A binder for this site on a C-type lectin domain-containing protein from Cyprinodontiformes has to satisfy two kinds of chemistry at once. The edge of a β-strand offers backbone groups that need hydrogen-bond partners, while the neighboring helix presents aromatic rings among polar and charged side chains. The problem is to cover the rings without leaving polar groups buried and unpaired.

Target sequence: RSRCFRYFSYSYTWAQAENYCRAQGGNLATAPTNSEYDWLRSFIYSQANTYRLSWIGGSDSQQDRIWFWSDGSRFQFNDWCNSGPPSSGTYNCLAVNYPISSCYCGIARPCNYRYPFVCAKN

Starting minibinder, 64 residues: MSEEKPKTFDLEIKLKSGKVVRHRVKVYPNGDAEIWIEFIDDLTPEELVEASKKAIKIAKEKAQ

Predicted starting complex, target first:
Amino acid sequence: RSRCFRYFSYSYTWAQAENYCRAQGGNLATAPTNSEYDWLRSFIYSQANTYRLSWIGGSDSQQDRIWFWSDGSRFQFNDWCNSGPPSSGTYNCLAVNYPISSCYCGIARPCNYRYPFVCAKN
Amino acid sequence: MSEEKPKTFDLEIKLKSGKVVRHRVKVYPNGDAEIWIEFIDDLTPEELVEASKKAIKIAKEKAQ
């Protein structure tokens, strides 16, 4: 019915961040609609005092261009930078708040990069 | 060696529209916050952002 969100300033790889969220009883957060993305951007700002580039739960590591949310919900994401994610096997994990023209959009990054992250649980 | 507990606030936020939204915010000693959000179709995107921003701000101010 409601979801609990928490920002963590630790700089972890995507997989480390997801494992940390699971240890908290949740997963990396999702943002399937524009309104949820906009809220999430504001939440991160409230925690980090900036639009900090942060991991959320999207990944296409298993097969390029086939995206999943780590919480198992149906993947939908409408806030991509540059008309969508690259069709590259290198950039397979979703981060938010990438600064293009003050838009702070979603971007695919190498999954072994280390970023802060948002967990969500029920 | 102080053992500080997180502080939890149940907040009622009145929106400009007149709607009332209740949020629970937990603030940890290091300043991190957890917020319970319900994404419901009755709220516009702007209303949800308005409510949660106010709730987090109030909770952090009270936790200081």

All structures and effects described here are computed from predicted complexes and their interfaces, rather than measured. In the starting model, the binder's third strand pairs with the target's backbone at R3 and F5, and its helix lies against target W39 and F43. Each mutant is made from, and compared with, the best design so far.

The first mutant combines Y28→R, A33→L, I37→V and E38→S. Binder Y28 and A33 hydrogen-bond to target R6 and Q47 respectively, I37 pairs with target R3 and rests on F5 and W39, and E38 touches target R1 and S2. The combination is predicted to impair binding. No reliable bound arrangement emerges, so contacts cannot explain the loss.

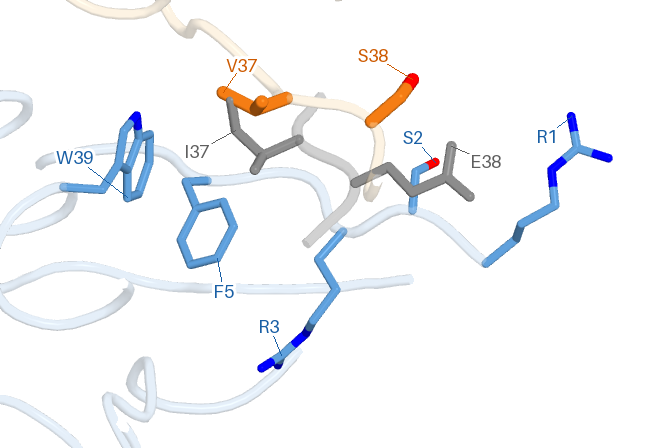
Binder I37→V and E38→S are overlaid on the earlier pose near target R1, S2, R3, F5 and W39, with old side chains gray, new ones orange and target residues blue. Throughout, dashed lines are the polar contacts of just the one model drawn; some don't hold up in repeat predictions, and the text doesn't count them.

Next, I37→V, at the contact with target F5 and W39, comes with E3→N, T8→V and D32→G. Binder E3 and T8 make no lasting contact, and D32 only grazes target R6, Y7 and Q47. These replacements are predicted to impair binding. The binder's placement is uncertain; glycine may loosen the pairing strand, but its effect is not isolated.

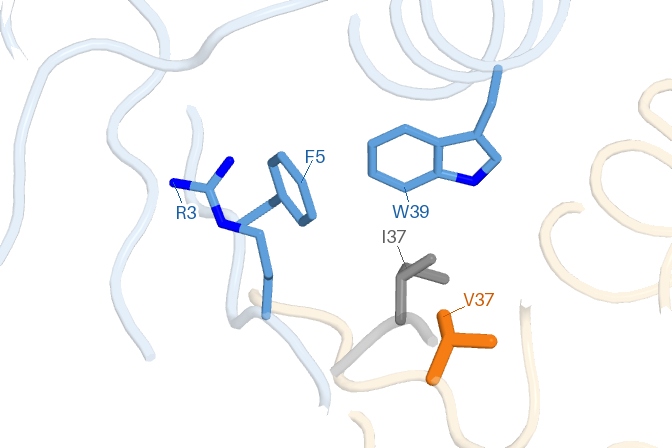
Binder I37→V is overlaid on the earlier pose beside target R3, F5 and W39.

Consider E34→Q, I37→W, E38→D and L48→F. Binder E34 forms a salt bridge with target R6, E38 lies by the target's first residues, and I37 and L48 both touch target W39. The prediction is impaired binding, with no dependable model of the complex. Two larger rings might crowd the space around target W39.

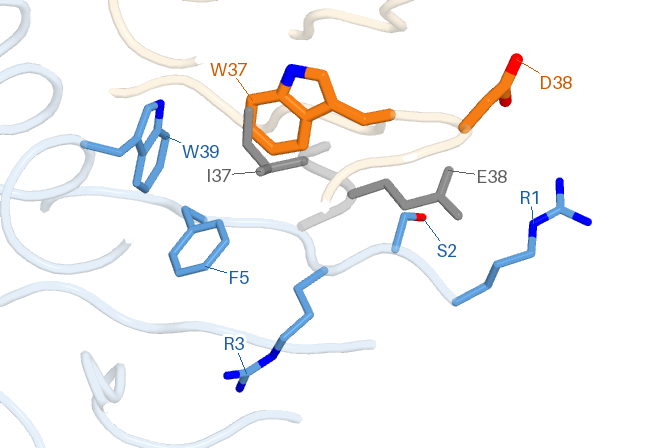
Binder I37→W and E38→D are superimposed on the earlier pose with target R1, S2, R3, F5 and W39.

Another mutant pairs Y28→F with I35→M. Binder Y28 hydrogen-bonds to target R6, while I35 pairs with the backbone of target F5 and touches W39 and F43. Though conservative, the pair is predicted to impair binding. The new contacts are uncertain, and either the missing hydroxyl or the more flexible methionine could be responsible.

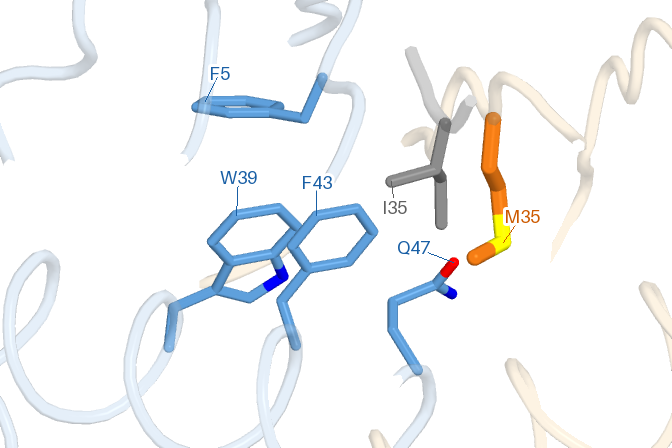
Binder I35→M is shown with target F5, W39, F43 and Q47.

Now take I37→V, E38→D and P45→S. Binder I37 covers target F5 and W39, E38 touches target R1 and S2, and P45 meets target S35. This mutant is predicted to improve binding greatly, and all three replacements are carried forward. V37 and S45 preserve the old contacts, while D38 adds a hydrogen bond to the backbone of target R1. Shorter side chains may let the end of the strand settle more snugly. Both I37→V and E38→D appeared in losing mutants, so a combination's result need not apply to each member.

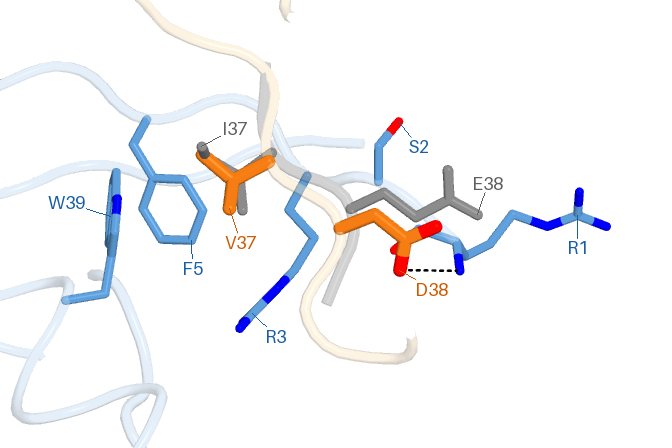
Binder I37→V and E38→D appear beside target R1, S2, R3, F5 and W39.

A33→Q and E34→D alter neighbors on the pairing strand. In the best design so far, binder A33 makes a backbone hydrogen bond with target Q47, and E34 touches target C4 and forms a salt bridge with K121. Binding is predicted to improve, and both replacements are kept. Q33 hydrogen-bonds to target Q47, while D34 retains target C4 but loses the salt bridge. The glutamine's amide plausibly supplies the gain, although the two changes are not tested separately.

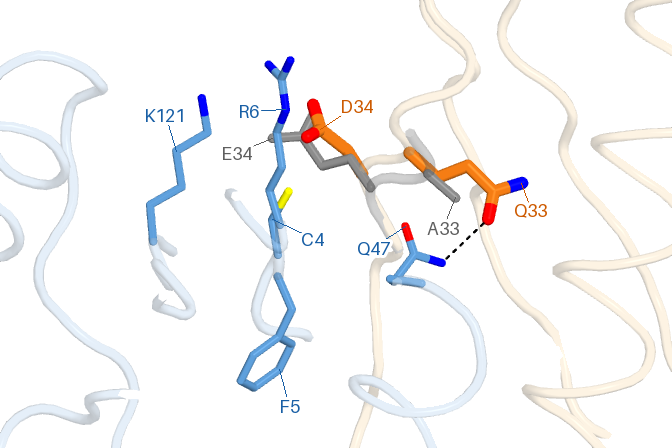
Binder E34→D and A33→Q are drawn with target C4, F5, R6, Q47 and K121.

M1→F and K60→R change residues near the binder's two ends, neither currently in steady contact with the target. Together they are predicted to impair binding severely. F1 lies against a target patch including C4, R6, F8 and C119, R60 skims target S46 and Q47, and binder D34 gains a salt bridge to target R6. These added contacts do not explain the loss.

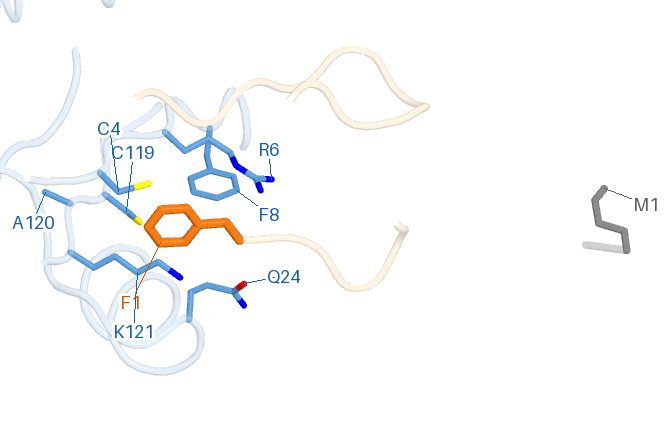
Binder M1→F is shown near target C4, R6, F8, Q24, C119 and K121, with the old binder overlaid on the new pose.

In the next mutant, M1→F accompanies K26→W and V49→I. Binder M1 and K26 have no regular partner on the target, whereas V49 touches target W39 and S42. A large impairment of binding is predicted. F1 and W26 both reach target C4, and I49 extends to target D38. Binder D34 and W36 lose their hold on target C4, suggesting that the new rings displace existing contacts.

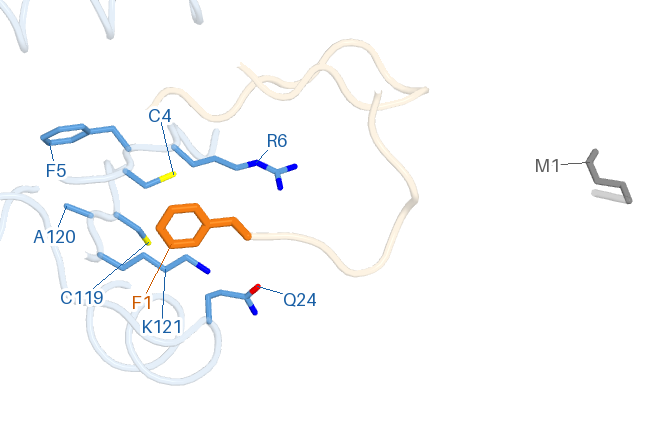
Binder M1→F appears among target C4, F5, R6, Q24, C119 and K121, with the old binder overlaid on the new pose.

D34→S, D38→S and L48→Q introduce neutral polar side chains. Binder D34 touches target C4, binder D38 hydrogen-bonds to target R1, and L48 rests on target W39. The set is predicted to impair binding sharply. S34 shifts to target R6, S38 loses steady contact, and Q48 stays on target W39. Likely costs are the lost loop hydrogen bond and a polar amide against an aromatic surface.

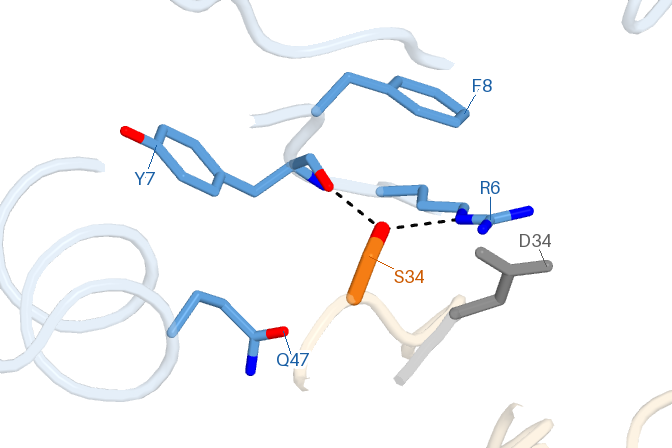
Binder D34→S is drawn with target R6, Y7, F8 and Q47, with the old binder overlaid on the new pose.

The following mutant carries Q33→A, D34→E, W36→N and S45→P. Binder Q33 hydrogen-bonds to target Q47, D34 and W36 touch target C4, and S45 now hydrogen-bonds to target D38. Predicted binding is greatly impaired. E34 reaches target R6 and N36 still meets target C4, but A33 and P45 lose their predecessors' hydrogen bonds. Those losses, along with removal of the broad tryptophan ring, may account for the result.

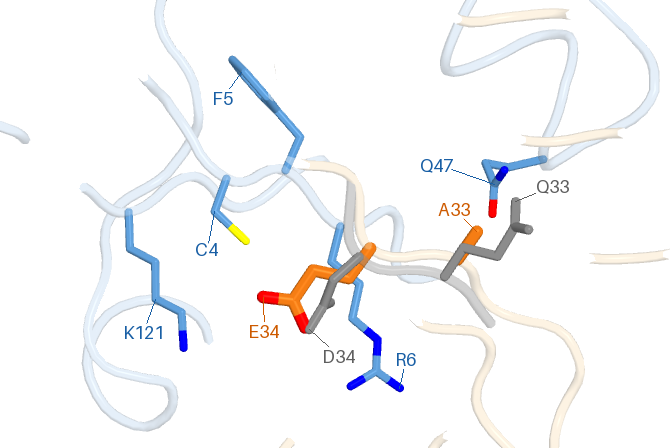
Binder D34→E and Q33→A are shown beside target C4, F5, R6, Q47 and K121.

Y28→I, I35→T, S45→A and L48→G span the binder's sheet and helix. Y28 touches target R6, S45 meets target S35 and D38, and I35 and L48 both contact target W39. The changes are predicted to impair binding heavily. No trustworthy pose results, but threonine and glycine would offer the target's tryptophan much less nonpolar surface, and glycine may also weaken the helix.

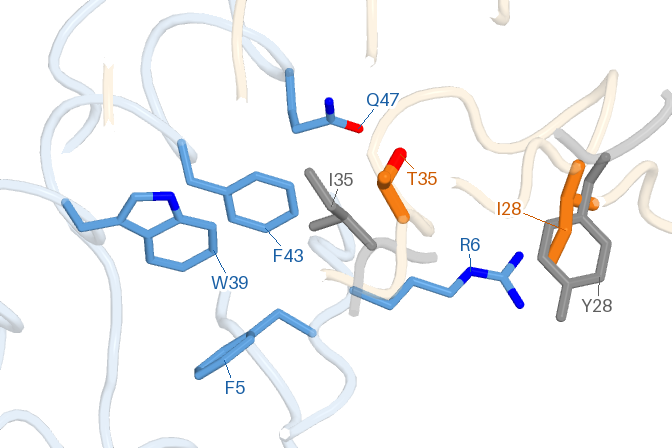
Binder I35→T and Y28→I are overlaid on the earlier pose with target F5, R6, W39, F43 and Q47.

I35→V and F39→L keep both positions hydrophobic. Binder I35 contacts target W39 and F43, and binder F39 nestles among target R3, F5, E36 and W39. This pair is predicted to impair binding. V35 keeps its strand pairing and target F43, and L39 engages target R1 and R3, but neither reaches target W39. Polar contacts gained elsewhere apparently do not make up for the thinner packing.

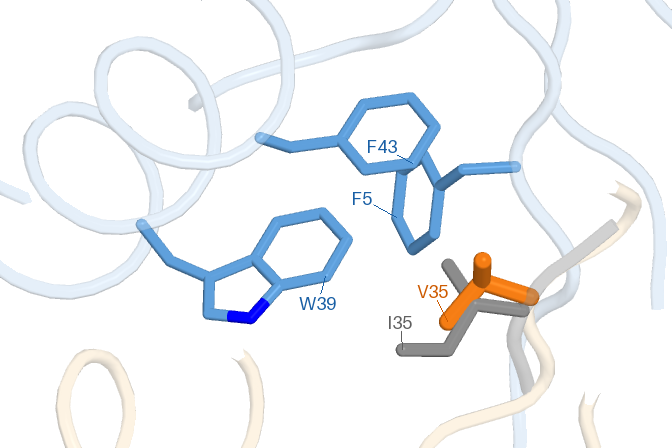
Binder I35→V is drawn against target F5, W39 and F43.

Suppose F39→L comes with D32→E, W36→Y and V37→I. Binder D32 currently forms a salt bridge with target R6, W36 covers target C4, and V37 and F39 share target F5 and W39. The mutant is predicted to impair binding greatly. Its docking is too uncertain to assign a cause, although every replacement stays within a broad chemical class.

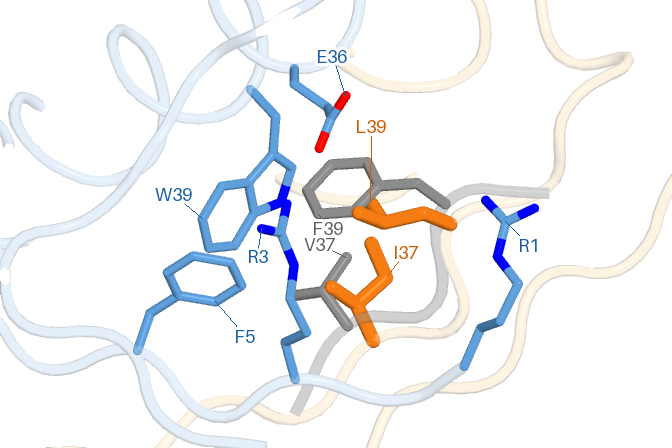
Binder V37→I and F39→L appear with target R1, R3, F5, E36 and W39.

Y28→R, D38→E and F39→V form the next set. Binder Y28 lies on target R6, binder D38 bonds to the backbone of target R1, and F39 contacts target F5 and W39, among others. Severely impaired binding is predicted, without a credible bound structure. Arginine might repel target R6, and valine probably cannot fill the phenylalanine's space.

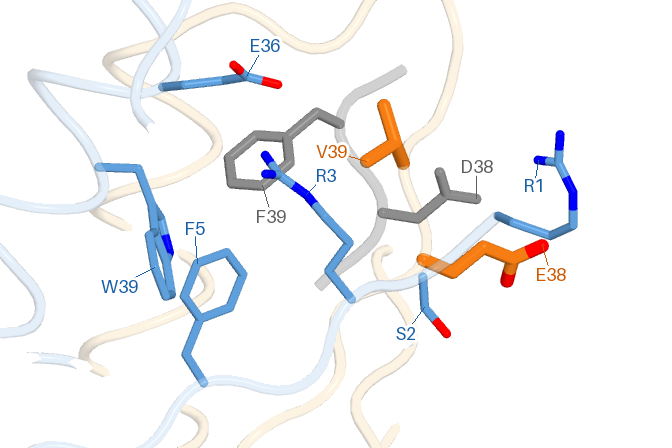
Binder F39→V and D38→E are superimposed on the earlier pose near target R1, S2, R3, F5, E36 and W39.

Another mutant joins D34→E to the helix replacements V49→I, K53→Q and I56→L. Binder D34 touches target C4, V49 meets target W39 and S42, K53 has no stable partner, and I56 touches target F43 and S46. These changes are predicted to improve binding, and all four are retained. E34 adds contact with target R6 and a salt bridge to K121, I49 reaches target D38, Q53 hydrogen-bonds to the backbone and side chain of target S42, and L56 stays on target F43. Since D34→E and V49→I also occur in losing mutants, the new bonds to S42 are an attractive but unproven explanation.

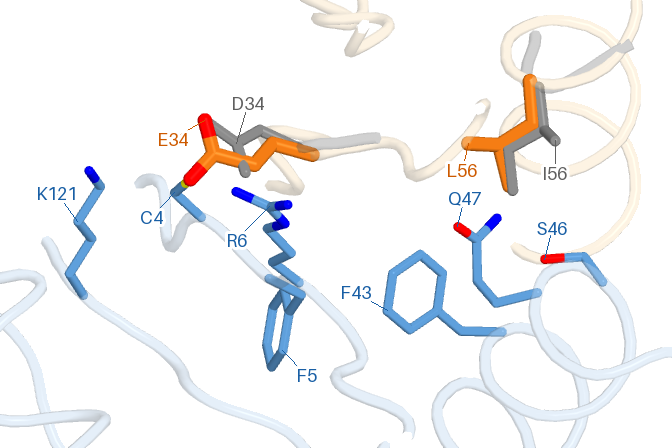
Binder D34→E and I56→L are shown with target C4, R6, F43, S46 and K121.

Next come Q33→S, W36→M, F39→N and S45→N. Binder Q33 bonds to target Q47, W36 touches target S2 and C4, F39 covers target F5 and W39, and S45 meets target S35. The combination is predicted to impair binding strongly. M36 and N45 keep their partners, but S33 retains only the backbone bond with target Q47, and N39 trades its packing for a backbone bond to target R1. Binder V37 also loses target W39, so uncovering the aromatic patch is a likely cost.

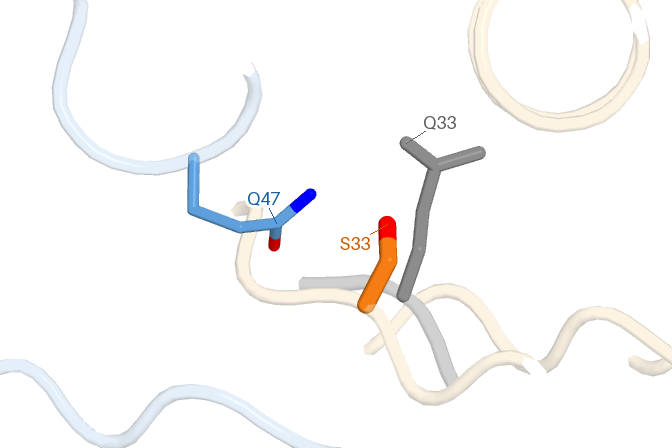
Binder Q33→S is shown beside target Q47.

Now consider D38→F, F39→Y and I49→V. Binder D38 hydrogen-bonds to the backbone of target S2, while F39 and I49 both count target W39 among their neighbors. Here the prediction is a large impairment of binding. F38 finds no lasting partner, Y39 merely brushes target R3, and V49 keeps only target S42. The loop appears to disengage, perhaps because it loses a hydrogen bond or cannot accommodate the tyrosine hydroxyl.

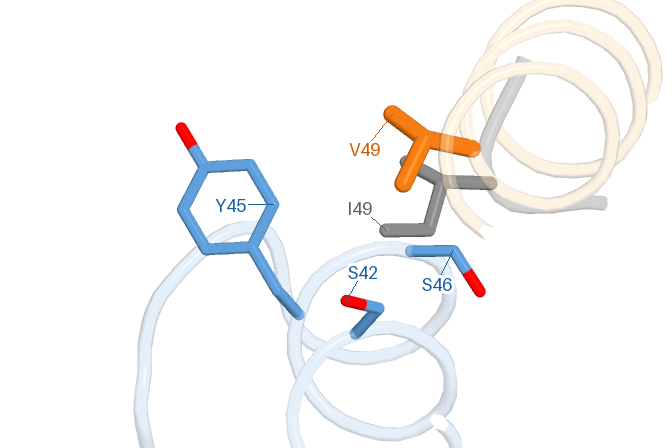
Binder I49→V is drawn near target S42, Y45 and S46, with the old binder overlaid on the new pose.

A further mutant contains Y28→W, W36→I, D38→N and L48→Y. Binder Y28 touches target R6, W36 spans target S2 and C4, binder D38 bonds to target S2, and L48 rests on target W39. It is predicted to impair binding. W28 keeps target R6 and N38 bonds to the backbone of target R1 and S2, but I36 loses S2, and Y48 makes only glancing contact with target S35 and W39. Poorer packing probably outweighs the extra hydrogen bonding.

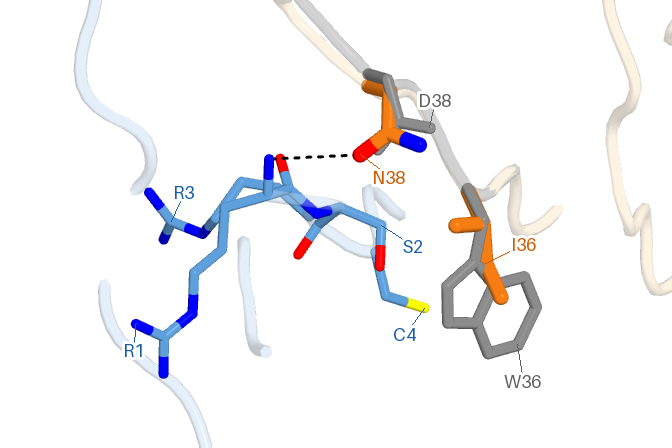
Binder D38→N and W36→I appear alongside target R1, S2, R3 and C4.

Take I35→V, L48→F and Q53→M. Binder I35 and L48 both lie against target W39, and Q53 hydrogen-bonds to target S42. These replacements are predicted to impair binding greatly. V35 preserves its contacts, but F48 scarcely reaches target W39, and M53 touches target S42 without hydrogen bonding. Binder W36 also loses target C4, and binder D38 loses target S2, suggesting a disturbance that spreads across the interface.

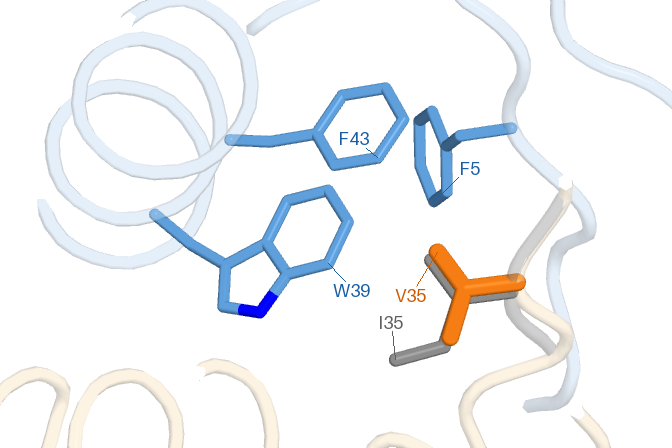
Binder I35→V is shown with target F5, W39 and F43.

The best design overall carries A33→Q, I37→V, E38→D, P45→S, V49→I, K53→Q and I56→L, with position 34 returned to glutamate. It is predicted to bind far better than the starting design, and its interface is modelled with confidence.

Final sequence: MSEEKPKTFDLEIKLKSGKVVRHRVKVYPNGDQEIWVDFIDDLTSEELIEASQKALKIAKEKAQ

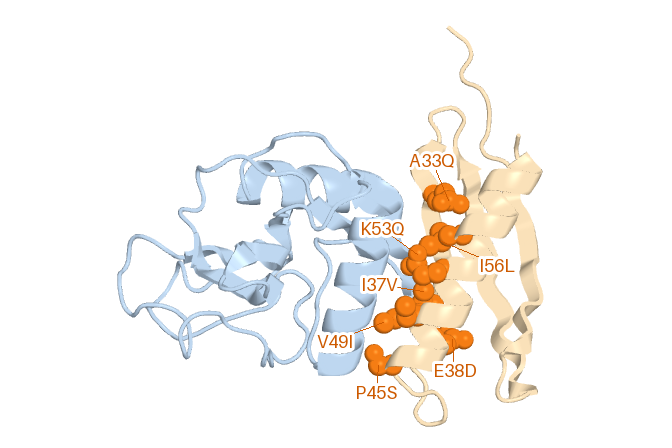
The whole final complex is shown with the target pale blue, the binder pale orange and the side chains that differ from the start as orange spheres.

Against this target, the predictions favor a strand that pairs with target R3 and F5, surrounded by closely fitted nonpolar side chains. Binder I35 and V37 supply the pairing and join F39, L48, I49 and L56 in covering target F5, W39 and F43. Branched aliphatic residues suit these strand and helix positions, and phenylalanine suits the loop.

Around this core, the predictions favor polar groups of suitable reach: glutamines at binder positions 33 and 53 for target Q47 and S42, aspartate at 38 for the target's N-terminal backbone, serines at 45 and 52 beside target S35 and W39, and acids at 32 and 34 for target R6 and K121. Binder Y28 and W36 add aromatic cover over target R6 and C4.

The predictions disfavor mutants that shrink binder I35, replace F39, make L48 aromatic, polar or tiny, or add a ring at the binder's N-terminus. Because every mutant combines replacements, these preferences are inferred from recurring patterns, of which the clearest is to keep target W39 well covered.